# Shaping a nanobody interface with PrrA

The target was the transcriptional regulatory protein PrrA from Mycobacterium kansasii.

Target sequence: MVETGRRRASINGIEIQLTRREFDLLAVLAQHATEILSRARLLELVWGNSHFAADTRVVDAFIDSVRSKLDLVCGPRLLHTVPSAGFVLRVQQ

Starting nanobody, numbered sequentially along the chain: QVQLVESGGGSVQPGGSLRLSCVVSGYTFGKLTMGWFRQVPGKGLEWVSGILPVIGLTYYADSVKGRFTISQDNAKNTVYLQMNSLKPEDTAMYYCAAQRFIPGRGFRAQYWGKGTQVTVSS

All structures and changes in binding described here were predicted by computation, and none was measured.

## CDR2 and CDR3 at the target's Phe23 helix

The first mutant combined L52I in CDR2 with F107L in CDR3. Predicted binding was far stronger, and it became the parent. The starting nanobody could not be placed reliably on the target, but now Ile52 lay against target Ala27, and Leu107 against target Phe23 and Ala27. Aliphatic side chains plausibly suited this nonpolar helix face, although neither mutation could be credited alone.

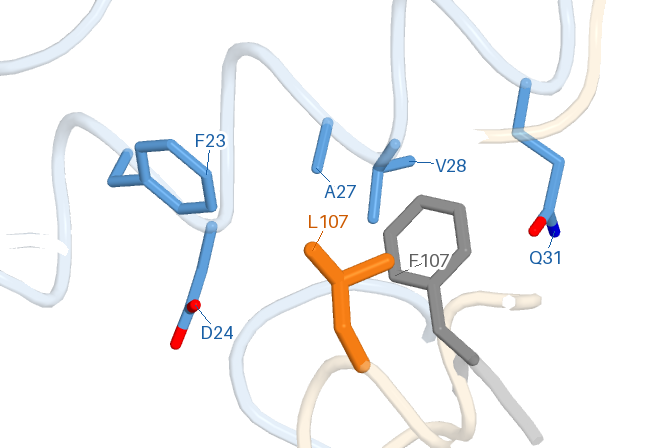
F107L near target Phe23 and Ala27, with the old side chain in gray, the new one in orange and target residues in blue. Here and below, any dashes link polar atoms that lie close in one sampled model; the description keeps to bonds found in a majority of the models.

L57V, R100N and F101Y were introduced together. Computed binding fell sharply, and the parent was kept. In the parent, Leu57 rested on target Ala9 and Ile11, and Arg100 grazed target Gln31. Binder Phe101 met target Asp24, Val28 and Val46, with a backbone hydrogen bond to Gln31. The mutant had no dependable pose, so the damage could have arisen in either loop.

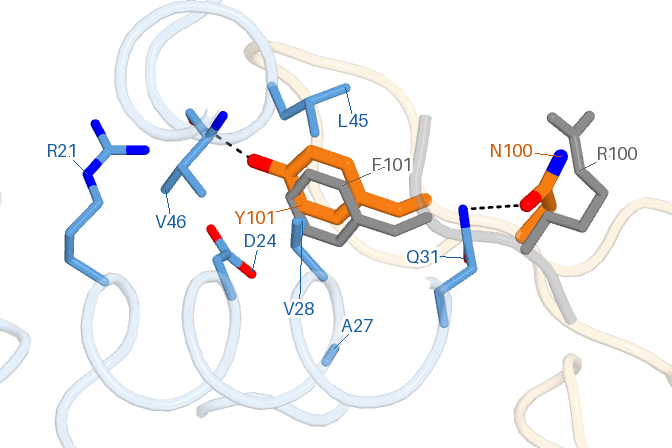
F101Y and R100N beside target Asp24, Val28, Gln31 and Val46.

The mutant with V54I, I55V and R108Q outperformed the parent in silico and replaced it. Ile54 kept the contact that valine had made with target Ala30, while Val55 retained target Leu78 and Leu89 but lost Leu26. Position 108 gave up a marginal contact with target Met1, and binder Trp47 left target Thr4. These contacts did not explain the gain.

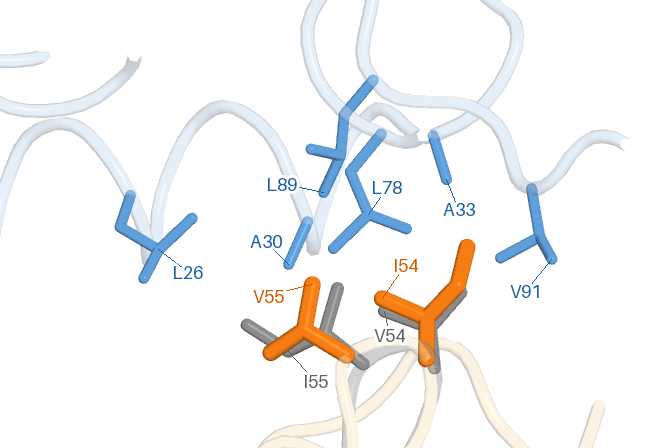
I55V and V54I among target Leu26, Ala30, Leu78 and Leu89.

## The flanks of the hydrophobic patch

Pairing Y59N with P103D gave a much poorer predicted binder, which was set aside. The parent's Tyr59 had covered target Ala9 and Phe23, and its Pro103 had touched target Leu45. No reliable complex emerged for the mutant. Both mutations put polar groups where rings had met nonpolar surface, probably sacrificing hydrophobic packing.

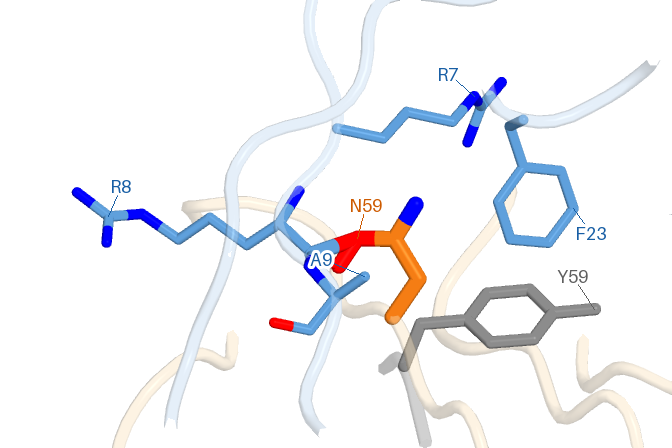
Y59N near target Arg7, Arg8, Ala9 and Phe23.

K31G in CDR1 was combined with P53V in CDR2. Computed binding went up, and both were carried forward. Gly31 only brushed target Ala30 and Gln31, much as lysine had, and position 53 made no steady target contact in either form. Nearby, however, binder Ile52 and Val55 gained target Leu26, and binder Ile54 gained target Leu89. CDR2 may have settled more closely onto these leucines, outweighing a lost salt bridge between binder Lys65 and target Glu15.

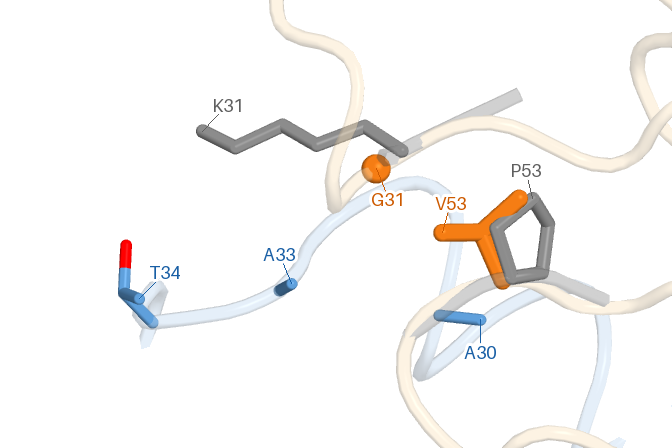
K31G and P53V with target Ala30, Ala33 and Thr34.

With G30L and Q99E, predicted binding was weaker, and the parent stood. Binder position 30 stayed clear of the target, whereas Glu99 formed a salt bridge to target Arg6 that glutamine had lacked. Binder Trp47 traded target Glu3 for Arg6, and binder Pro103 lost target Gly48. A salt bridge must repay the cost of removing water from its charges, and this one may have offered little net benefit.

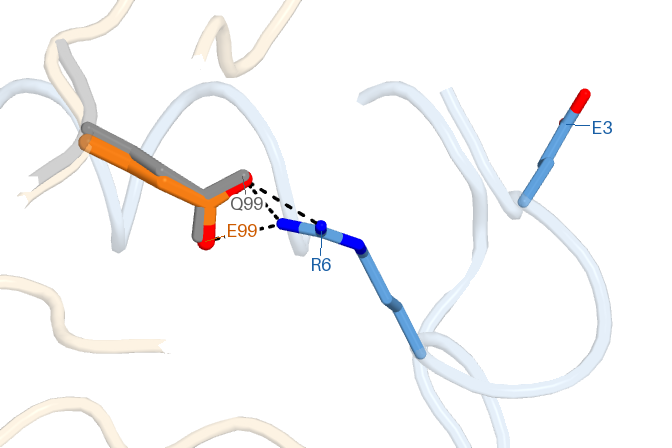
Q99E beside target Glu3 and Arg6.

## CDR2 along the target strand

The G31L and L57R mutant underperformed badly in silico and was dropped. It had no trustworthy placement on the target. The parent's Gly31 had been peripheral, but its Leu57 had lain on Ala9 and Ile11 of a target strand. A long, charged arginine on that nonpolar surface was the likelier cause.

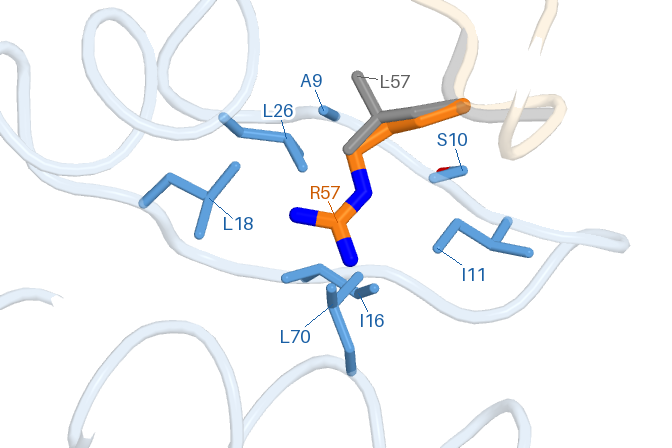
L57R, with the mutant laid onto the parent's pose, near target Ala9, Ile11, Leu18 and Leu26.

I52V and Y59R together lowered computed binding, and neither was retained. Val52, a carbon shorter than isoleucine, held target Phe23 but lost Leu26. Arg59 preserved the tyrosine's contacts with target Ala9 and Phe23, lost those with Gly5 and Arg6, and brought a positive charge close to target Arg7. Thinner packing and charge repulsion could both have contributed.

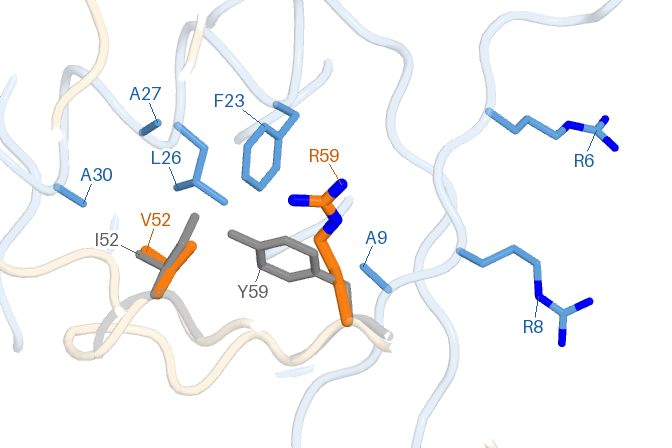
Y59R and I52V among target Arg6, Ala9, Phe23 and Leu26.

## The CDR3 contacts and their CDR2 neighbours

Q99L, F101Y and P103V left predicted binding essentially unchanged, so the parent remained. Leu99 made only a glancing contact with target Val2. Tyr101 added a hydrogen bond to target Asp24 and lost Val46, while keeping the phenylalanine's other contacts. Val103 retained target Leu45 and exchanged Gly48 for the target's Val46 and Trp47, and binder Tyr59 lost target Arg6. An aromatic residue at 101 and a small nonpolar one at 103 appeared acceptable in this combination.

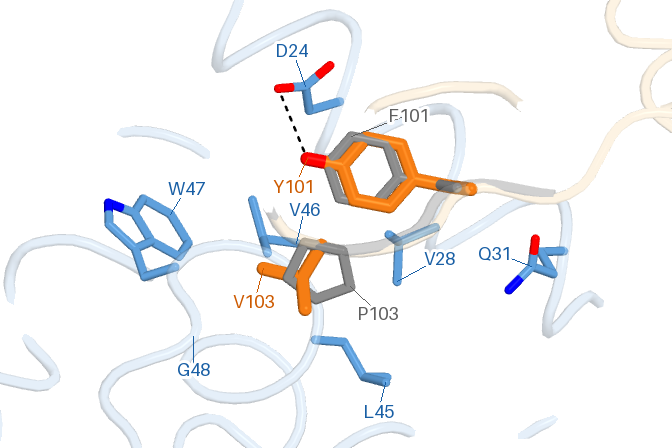
F101Y and P103V beside target Asp24, Val28, Leu45, Val46 and Trp47.

A mutant bearing G31D, L57A and R100L was a far poorer predicted binder and was discarded. Its position on the target was uncertain. Alanine probably could not fill the space that Leu57 had occupied against target Ala9 and Ile11. However, the new charge at binder position 31 and the removal of Arg100, which had leaned on target Gln31, might also have mattered.

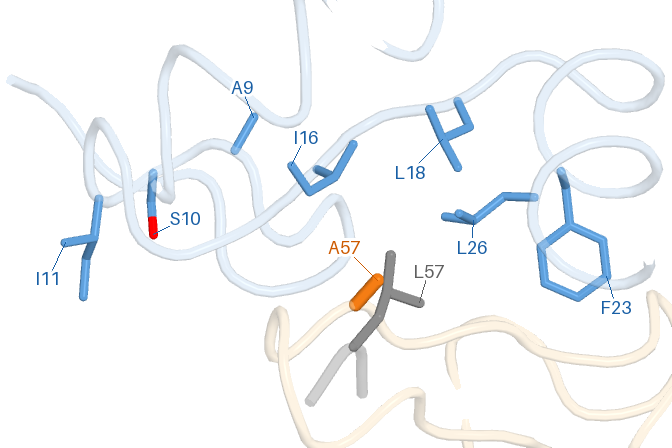
L57A near target Ala9, Ile11, Phe23 and Leu26.

Next came G31S, I54M and F101L. Computed binding dropped steeply, leaving the parent in place, and no convincing complex was modelled. Leucine at 101 removed the aromatic ring that had spanned target Asp24, Val28 and Val46, while flexible methionine replaced the branched Ile54 against target Ala30 and Leu89. Both remained hydrophobic, which suggested that shape mattered too, although Ser31 could not be excluded as a cause.

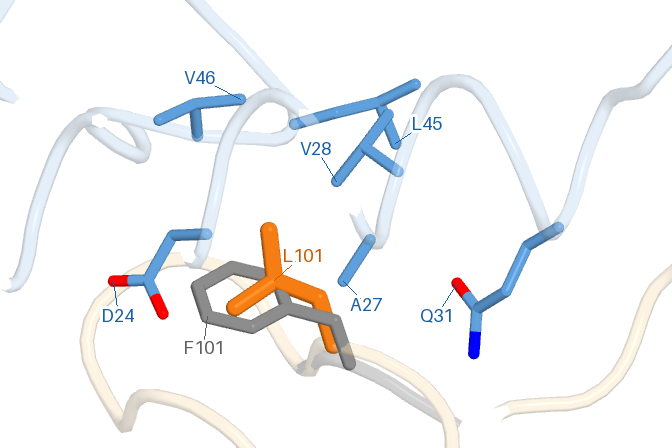
F101L with target Asp24, Val28, Gln31 and Val46.

G56A, F101Y and L107F made predicted binding much weaker and were not adopted. Ala56 skimmed target Ser10, Ile11 and Asn12 as glycine had, and Phe107 still met target Phe23. Tyr101 hydrogen-bonded to target Asp24 but shifted from Val28 and Val46 toward Phe23 and Ala27, with binder Pro103 taking up the vacated surface. Binder Ile52 and Val55 both lost target Leu26, and binder Tyr59 lost target Arg6. Since Tyr101 had been tolerated earlier, added bulk at 56 or 107 may have disturbed the fit.

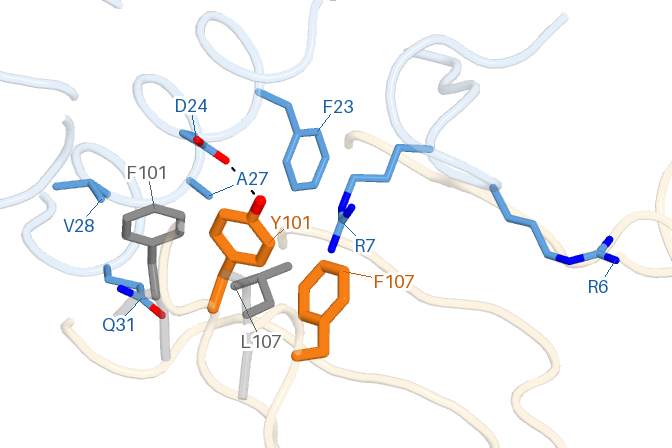
F101Y and L107F near target Phe23, Asp24, Ala27 and Val28.

The combination of P103E and L107P greatly underperformed the parent in silico and was rejected. The model could not settle on a binding arrangement. Glutamate introduced a charge where Pro103 had met target Leu45 and Gly48. Proline at 107 removed the leucine that had reached target Phe23 and also restricted the backbone, so either mutation could have disrupted CDR3.

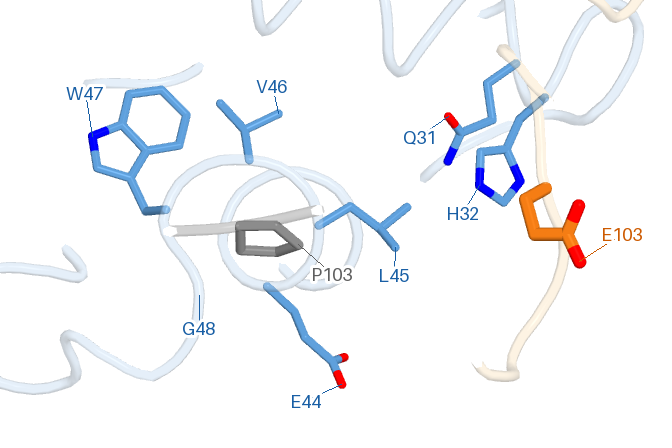
P103E, with the mutant superimposed on the parent's pose, near target Glu44, Leu45 and Gly48.

When G56A, P103D and L107P were combined, computed binding again fell a long way, and the parent was retained. There was no credible pose to inspect. The parent's contacts from Pro103 to target Leu45 and from Leu107 to target Phe23 were once more at stake. The result fitted a poor tolerance for acidic residues at 103, although these had never been tested alone.

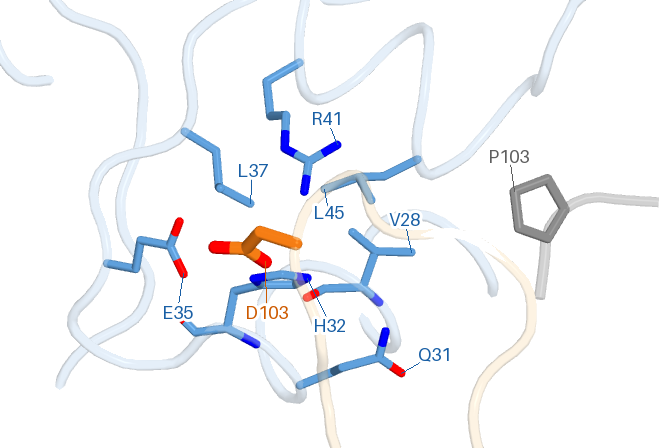
P103D, with the mutant overlaid on the parent's pose, near target Val28, Arg41 and Leu45.

## The surface from target Ala9 to Leu89

L57F with Y59H yielded a much poorer predicted binder, which was not kept. It could not be positioned with confidence. Phenylalanine may have been too bulky for the site of Leu57 on target Ala9 and Ile11. Histidine, for its part, offered a smaller, more polar ring than the Tyr59 that had stretched across target Gly5, Arg6, Ala9 and Phe23.

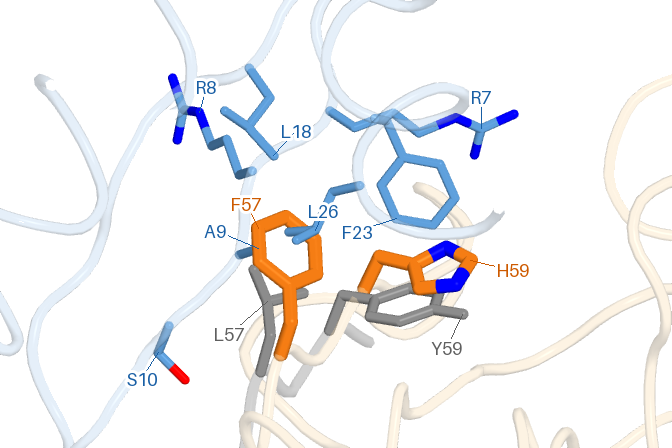
L57F and Y59H beside target Arg8, Ala9, Ser10 and Phe23.

The G31I and I54L mutant performed about as well as the parent in silico and did not replace it. Ile31 made fuller contact with target Gln31 than glycine had, and Leu54 added target Ala33 and Val91 to Ala30 and Leu89. Binder Ile52 gained target Ala27, but binder Val55 lost target Leu26 and Leu89, and binder Trp47 lost target Glu3. The gains and losses seemed to cancel.

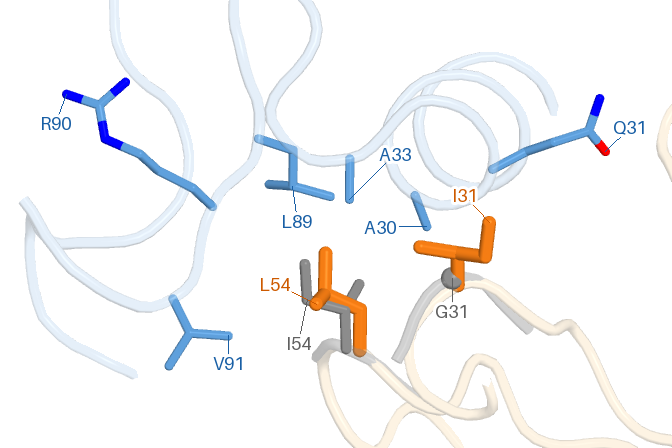
I54L and G31I among target Ala30, Gln31, Ala33, Leu89 and Val91.

After R100W and L107S, predicted binding was far weaker, so the parent stayed. Despite its size, Trp100 only grazed target Gln31, against which arginine had rested. Ser107 lost target Phe23 and found no other steady partner. Binder Thr33 gained target Gln31, but the binder's Ile52, Val55 and Trp47 lost target Phe23, Leu26 and Glu3, respectively. The hydrophobic centre of the interface appeared to have loosened.

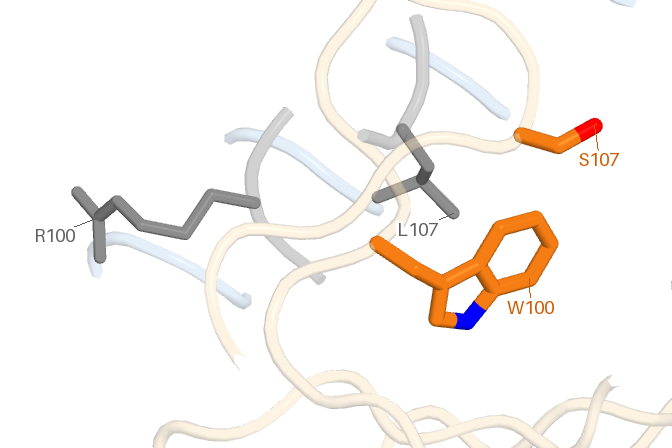
L107S and R100W, with the parent laid onto the mutant's pose and no target residue near enough to be drawn.

I54V and L107V sent computed binding sharply down, and neither was carried forward. No reliable pose was found. Each mutation shortened a side chain, one facing target Ala30 and Leu89, the other target Phe23. Because an earlier parent had accommodated Val54, the shorter reach of Val107 was the more likely cause.

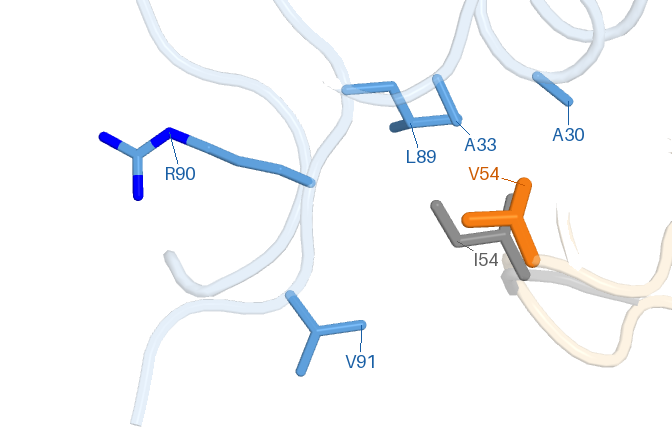
I54V, with the mutant placed on the parent's pose, near target Ala30, Ala33 and Leu89.

## The interface as a whole

The best design was the parent established by K31G and P53V, which also carried L52I, V54I, I55V, F107L and R108Q. It was a far better predicted binder than the starting nanobody, with a confidently modelled interface.

Final sequence: QVQLVESGGGSVQPGGSLRLSCVVSGYTFGGLTMGWFRQVPGKGLEWVSGIIVIVGLTYYADSVKGRFTISQDNAKNTVYLQMNSLKPEDTAMYYCAAQRFIPGRGLQAQYWGKGTQVTVSS

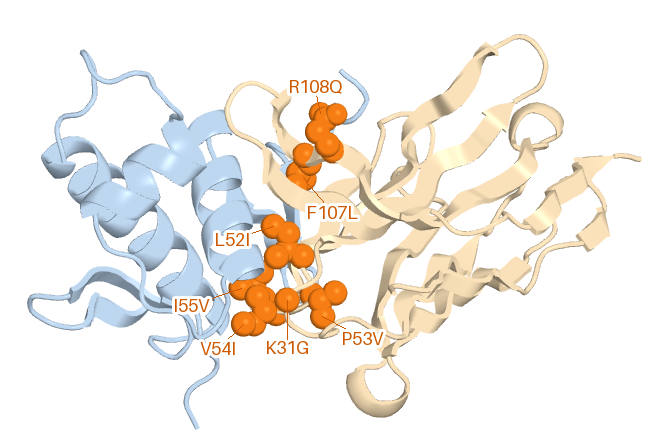
The final complex, with the target in pale blue, the binder in pale orange and side chains that differ from the start as orange spheres.

The predictions favored closely fitted hydrophobic side chains in two binder loops. In CDR2, these were Ile52 against target Phe23 and Leu26, isoleucine or leucine at 54 against target Ala30 and Leu89, and Val55 among target Leu26, Leu78 and Leu89. Along the target strand, binder Leu57 covered Ala9 and Ile11, binder Thr58 hydrogen-bonded to the backbone of Ser10, and binder Tyr59 linked Ala9 to Phe23. In CDR3, they favored Arg100 beside target Gln31, an aromatic ring at 101 over target Asp24 and Val28, proline or valine at 103 against target Leu45, and Leu107 on target Phe23.

The changes to avoid, inferred from mutants that always carried several mutations, were replacing binder Leu57, Tyr59, Arg100 or Leu107 and placing an acidic residue at 103. A new salt bridge or hydrogen bond did not ensure stronger predicted binding. The predictions favored preserving the nonpolar fit around target Phe23 and Leu26, with side chains matched to it in both size and shape.